Fitting a nanobody to an antibiotic biosynthesis monooxygenase

How can one binder satisfy a surface that is partly oily, partly bare backbone and partly charged? That is the problem at this site on the antibiotic biosynthesis monooxygenase of Nitrosovibrio sp. Nv17, where helices, strands and loops bring hydrophobic groups together with acidic and basic ones. All structures and binding outcomes here come from computation, not measurement.

The target sequence is: MVLYFVASMATPATRRGRPFGPGVRAMLAVIYRWKLHAGKEKAFIQAWSRMTALVRRHHGSRGSRLHKAGDETYLAYAQWPDRQTFMAFLAHAPTPAEARLLQSMQDCTKQSFERMEMDMVAGRLDAP

The starting nanobody is: QVQLVESGGGSVQAGGSLRLSCAASGVPPSIEAQGWFRQAPGKQREFVAAIFLRDGSTYYADSVKGRFTITRDNAKNTMYLQMDSLKPEDTAVYYCNAKEKLPGMSNKDYWGQGTQVTVSS

Computed backbone of the complex, before any changes:
Amino acid sequence: MVLYFVASMATPATRRGRPFGPGVRAMLAVIYRWKLHAGKEKAFIQAWSRMTALVRRHHGSRGSRLHKAGDETYLAYAQWPDRQTFMAFLAHAPTPAEARLLQSMQDCTKQSFERMEMDMVAGRLDAP
Amino acid sequence: QVQLVESGGGSVQAGGSLRLSCAASGVPPSIEAQGWFRQAPGKQREFVAAIFLRDGSTYYADSVKGRFTITRDNAKNTMYLQMDSLKPEDTAVYYCNAKEKLPGMSNKDYWGQGTQVTVSS
Repeated sequence: MVLYFVASMATPATRRGRPFGPGVRAMLAVIYRWKLHAGKEKAFIQAWSRMTALVRRHHGSRGSRLHKAGDETYLAYAQWPDRQTFMAFLAHAPTPAEARLLQSMQDCTKQSFERMEMDMVAGRLDAP
Repeated sequence: QVQLVESGGGSVQAGGSLRLSCAASGVPPSIEAQGWFRQAPGKQREFVAAIFLRDGSTYYADSVKGRFTITRDNAKNTMYLQMDSLKPEDTAVYYCNAKEKLPGMSNKDYWGQGTQVTVSS
């Protein structure tokens, strides 16, 4: 049985955009966590989704994913291109639309937790 | 109870300088940032500059970067905005702001009364 050595598959050259190589710390991630009132999950997800869209559209967020992490517990993993962009978002005054969406999320929430800010130091995730 | 009091506003010719001060009292430990916003007639209030208390990092709107400098004197509990190379477009009421970190995605804003800055041609 003869195995053909396939010449190294041309890995598409890694785009030279935003590497996570040595000396680069371009990406910030933020973890949010909530415990919801029972029966409020659909309303929370709707408000969260709309708020996340506004933050991405108007404040430079790279988006977020919302996860269910057990009964009533929800966790969002948000990404930002850099800490400067996130801090500008934190410094802004909420618009009336943002304030209404944040209130809707709070109305669904039994308990909220302090956010966690994380600098990315390595990345090896596959595309979904 | 948080109180923020601005001072140092006034009139100046284009190219001139002003220094705004914001004296703070009743500041809870959960305040994460202080900053300046401004509002010109007929416009929405806009971000100018912020300083984060944990690490002293500063952030500026693009329109003022390189001309304005935010600083804080921790001993006096006072924040400053040094405004250099002023332009008529900088004419506005300037508001001191403090932002309290709340659980979840919520923050609470505290505002001063505002101080007028007028830059004439």

Residues are numbered sequentially along each chain, not by an antibody scheme. Initially, the binder's CDR2 loop lies against the target helix bearing Met87 and Leu90, while CDR3 reaches the target's strand residues Tyr32, Trp34 and Phe113. Each variant is made from the best design so far, the baseline, and compared with it.

What happens when A50G+Y59S shrinks two CDR2 residues? Binder Ala50 only grazes target Ala91, while Tyr59 rests against target Gln84 and Met87. Predicted affinity decreases. The variant cannot be placed reliably on the target, so lost hydrophobic surface is only a possible explanation.

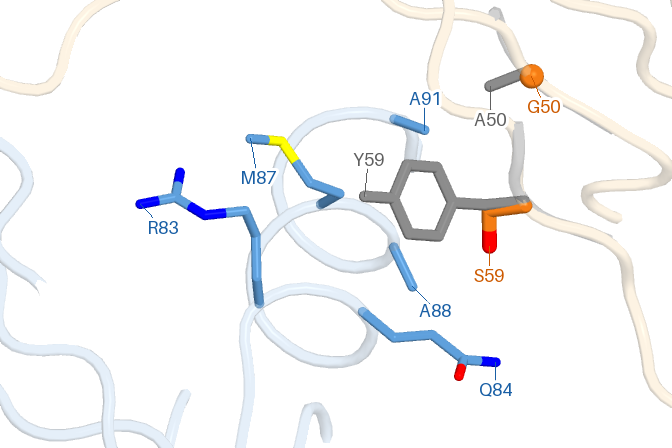
A50G+Y59S is laid onto the baseline pose near target Gln84, Met87 and Ala91, with old side chains gray, new ones orange and target residues blue. Each close-up shows one of several predicted models, with close polar atoms joined by dashes; the text counts only contacts that most of the models share.

How does CDR3 respond to K101R+G104E? Binder Lys101 forms a salt bridge with target Glu114, close to the like charge of Arg115, and binder Gly104 shares a backbone hydrogen bond with target Phe113. The pair is computed to be unfavorable. No dependable pose emerges, though a side chain replacing glycine could obstruct the backbone pairing.

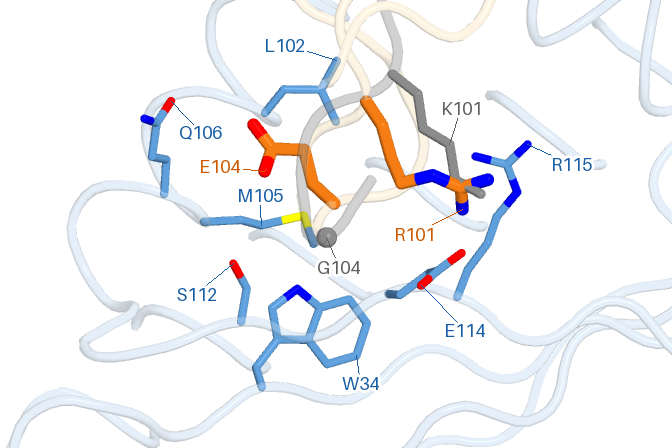
K101R+G104E is shown with target Trp34, Ser112, Glu114 and Arg115.

Suppose R54Q+Y59R moves a positive charge along CDR2: what follows? Binder Arg54 scarcely reaches target Glu117, and Tyr59 covers target Gln84 and Met87. The result is a decrease in predicted affinity. The geometry is uncertain, but a charge may be a poor neighbor for that methionine.

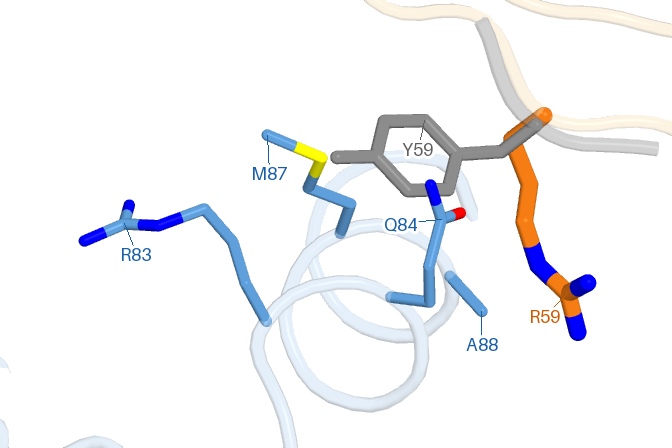
Y59R appears beside target Arg83, Gln84, Met87 and Ala88.

What about R54L alone, replacing the binder arginine at the fringe of target Glu117? Predicted affinity is essentially unchanged, and the baseline stays. Leucine finds no lasting contact. The arginine thus seems dispensable, which casts suspicion on Y59R in the previous pair.

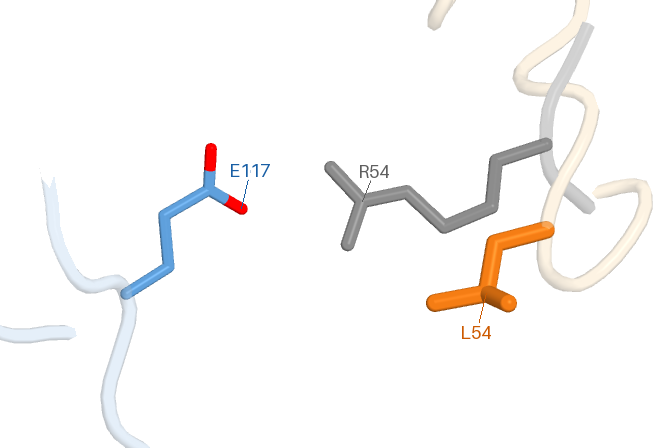
R54L is shown near target Glu117.

Where does F52L+K101T lead? Binder Phe52 in CDR2 leans on target Met87 and Leu90, and Lys101 pairs with target Glu114. Predicted affinity decreases, with no trustworthy pose to inspect. Losing the aromatic ring, the salt bridge or both could be responsible.

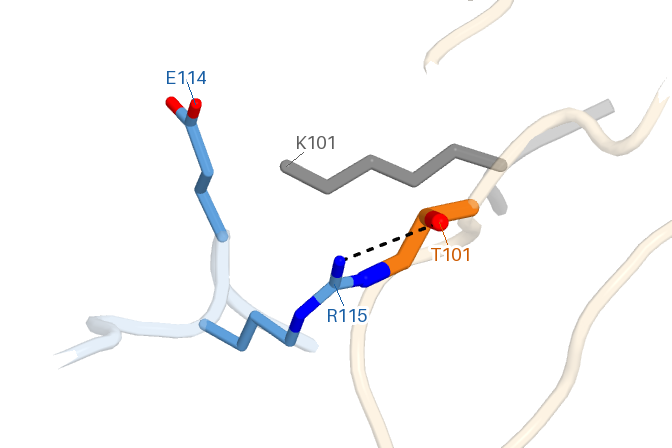
K101T appears with target Glu114 and Arg115.

How does Y59P+G104A fare? Binder Tyr59 sits on target Gln84 and Met87, and Gly104 pairs with the backbone of target Phe113. These mutations are computed to be unfavorable. Their contacts cannot be established, but both restrict the backbone and might distort their loops.

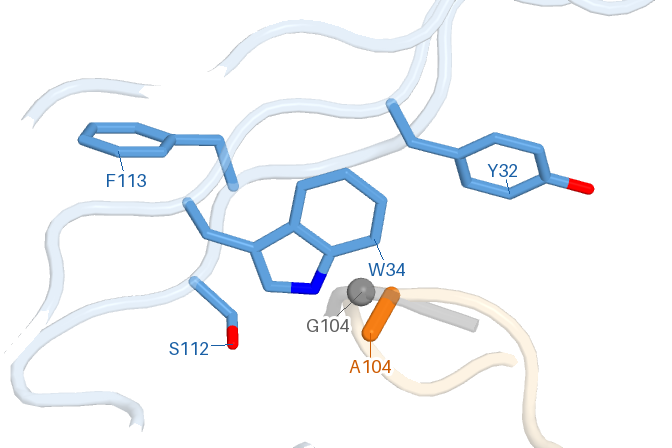
G104A is shown with target Tyr32, Trp34, Ser112 and Phe113.

What would you expect from F52G+K99N? Besides the binder's Phe52 ring on the target helix, this replaces CDR3's Lys99, which lies against target Leu90 and Ala91 and hydrogen-bonds to the backbone of Leu90 and His92. Predicted affinity decreases. The binding mode is unresolved, but both replacements may be too short to maintain those contacts.

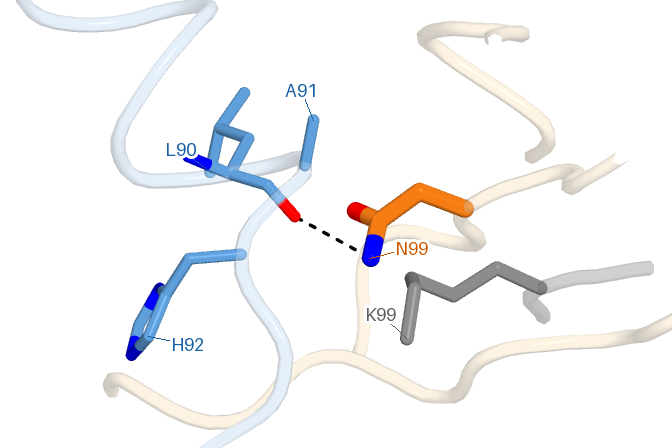
K99N is shown with target Leu90, Ala91 and His92.

What if side-chain sizes stay similar, as in F52Y+M105L? Binder Phe52 touches target Met87 and Leu90, while binder Met105 in CDR3 lies against target Tyr32 and Trp34. The combination is computed to be unfavorable, and its placement is uncertain. An added hydroxyl among nonpolar groups, or a branched chain against the rings, could be the cause.

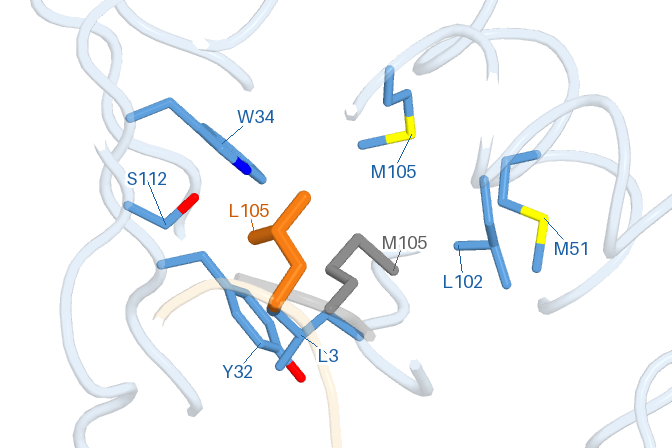
M105L appears among target Tyr32, Trp34, Leu102 and Met105.

What does Y59V do, replacing the binder ring over target Gln84 and Met87? Predicted affinity increases greatly, and this variant becomes the baseline. Valine contacts target Met87 and Ala88. Nearby, binder Ser57 now meets target Met87 and the backbone of binder Thr58 hydrogen-bonds to target Gln84, although binder Lys101 stops packing against target Arg115.

A compact hydrophobic side chain probably lets CDR2 settle closer to the helix. Polar serine, charged arginine and backbone-constraining proline may not offer the same fit, though each was tested only alongside another mutation.

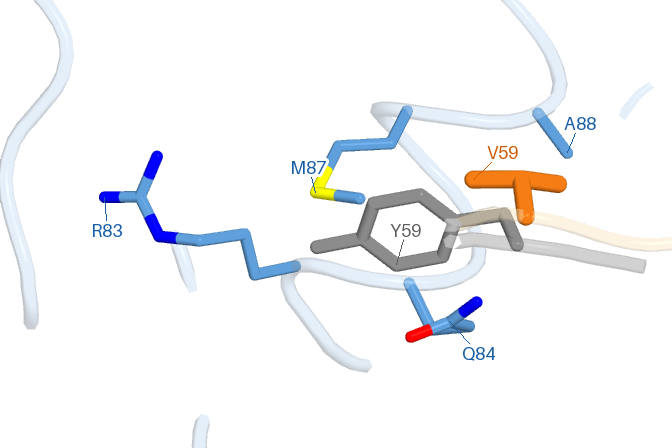
Y59V is shown beside target Arg83, Gln84, Met87 and Ala88.

With Val59 in place, what comes of G104D+N107T? Binder Gly104 bonds to the backbone of target Phe113, and Asn107, also in CDR3, brushes target Leu90 and Pro94. Predicted affinity decreases sharply. Aspartate loses the hydrogen bond and only skims target Gln106 and Ser112, while threonine makes no stable contact. Binder Lys101 regains its packing against target Arg115. The broken backbone pairing is a plausible cause, since every variant replacing Gly104 does worse, but none changes it alone.

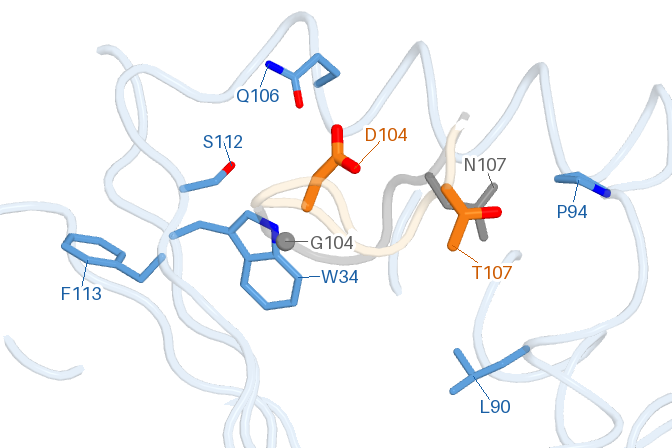
G104D+N107T appears with target Leu90, Pro94, Gln106, Ser112 and Phe113.

How about M105P+N107F? Binder Met105 rests on target Tyr32 and Trp34, and Asn107 lightly meets target Leu90 and Pro94. The pair is computed to be unfavorable. Yet proline keeps both rings and adds target Leu102, and phenylalanine reaches target Phe89, Leu90, His92, Pro94 and Leu102. These broader contacts do not explain the loss.

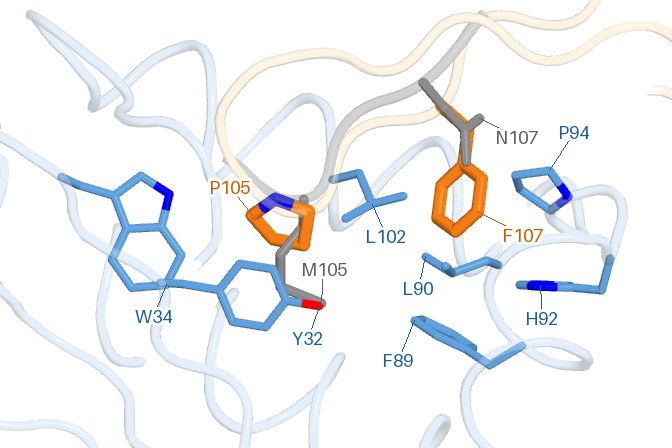
M105P+N107F is shown with target Tyr32, Trp34, Phe89, Leu90, His92, Pro94 and Leu102.

What does M105L do by itself, exchanging the binder methionine on target Tyr32 and Trp34? There is a large decrease in predicted affinity. Leucine touches both rings as well as the target's Leu102 and Met105, and binder Lys101 again packs against target Arg115. No missing contact accounts for this, so leucine's branched shape may simply fit poorly.

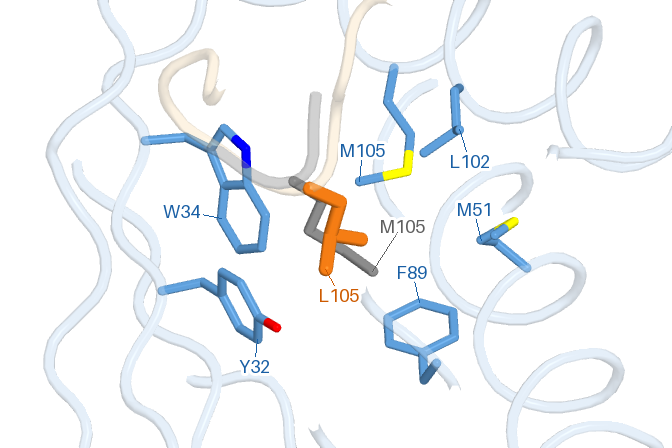
M105L appears among target Tyr32, Trp34, Leu102 and Met105.

Where does M105P+S106W take the design? Binder Met105 lies on the same two target rings, while its neighbor Ser106 hardly reaches target Gln106. Predicted affinity increases, and both mutations join the baseline.

The pose shifts, with proline still against target Tyr32 and Trp34. Tryptophan spreads across target Trp34, Leu102, Met105, Gln106, Thr109 and Ser112 and hydrogen-bonds to the Leu102 backbone. The backbone of binder Pro103 also gains a hydrogen bond to target Ser112. The broad indole probably covers surface that serine leaves open, and proline may steady the loop, but their contributions cannot be separated.

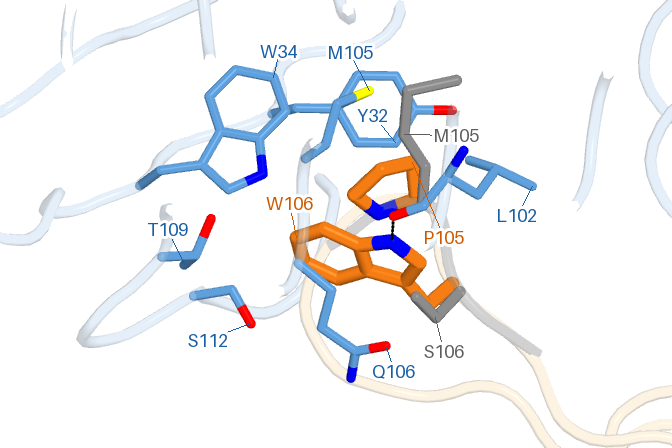
M105P+S106W is shown with target Tyr32, Trp34, Leu102, Met105, Gln106, Thr109 and Ser112.

What follows from A33L+K99R? Binder Ala33 in CDR1 has no persistent partner, while Lys99 lies against target Leu90 and Ala91 and, in this baseline, bonds to the backbone of target His92. The pair is computed to be favorable and is carried forward. Leucine now covers target Leu90 and Ala91, and arginine hydrogen-bonds to the backbone of Leu90, Ala91 and His92. The two may divide lysine's work, one supplying hydrophobic surface and the other several donors for carbonyls at the helix end. Neither is tested alone.

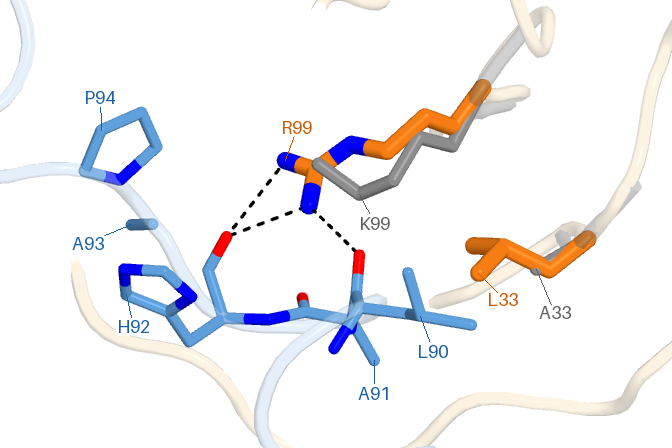
A33L+K99R appears beside target Leu90, Ala91, His92, Ala93 and Pro94.

How does P105I compare, replacing the binder proline against target Tyr32 and Trp34? Predicted affinity decreases, so proline stays. Isoleucine retains both contacts and adds target Leu102, but the pose moves. As with leucine, a branched side chain may sit awkwardly here, and the loop may also miss proline's rigidity.

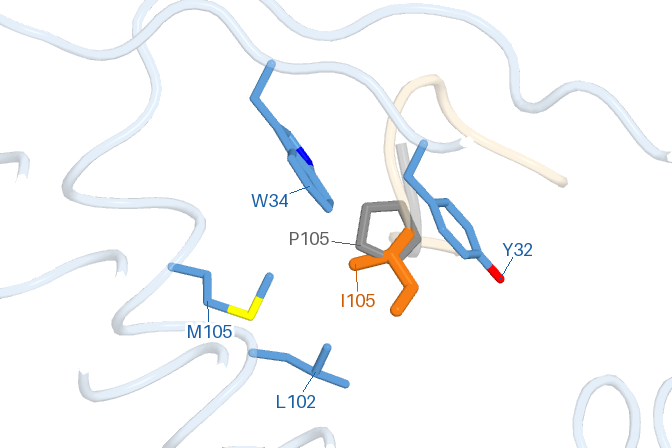
P105I is shown with target Tyr32, Trp34, Leu102 and Met105.

The best design overall carries A33L+Y59V+K99R+M105P+S106W. Its predicted affinity is far above that of the starting nanobody, and its interface is modelled with confidence.

Its sequence is: QVQLVESGGGSVQAGGSLRLSCAASGVPPSIELQGWFRQAPGKQREFVAAIFLRDGSTVYADSVKGRFTITRDNAKNTMYLQMDSLKPEDTAVYYCNAREKLPGPWNKDYWGQGTQVTVSS

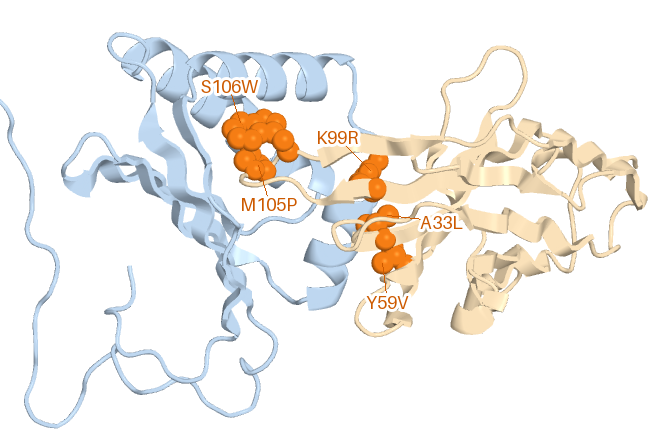
The whole final complex is shown with the target pale blue, the binder pale orange and the side chains that differ from the start as orange spheres.

What, then, does this target want? Along the target helix from Met87 to Ala91, the predictions favor hydrophobic cover: a compact valine at binder position 59, with Phe47, Phe52 and Leu33 completing the patch. At the helix end, they favor a side chain with several hydrogen-bond donors at binder position 99, as in the pairing of Arg99 with Leu33.

In the rest of CDR3, they favor keeping Gly104 for backbone pairing with target Phe113, followed by proline at 105 together with a large aromatic at 106 around target Trp34. Salt bridges from binder Glu32 to target Arg115 and from binder Lys101 to target Glu114 persist, though their separate value is untested. The predictions argue against leucine or isoleucine at binder position 105 and, less directly, against replacing Gly104 or Phe52 or shortening residue 99. Touching more of this target does not by itself increase predicted affinity.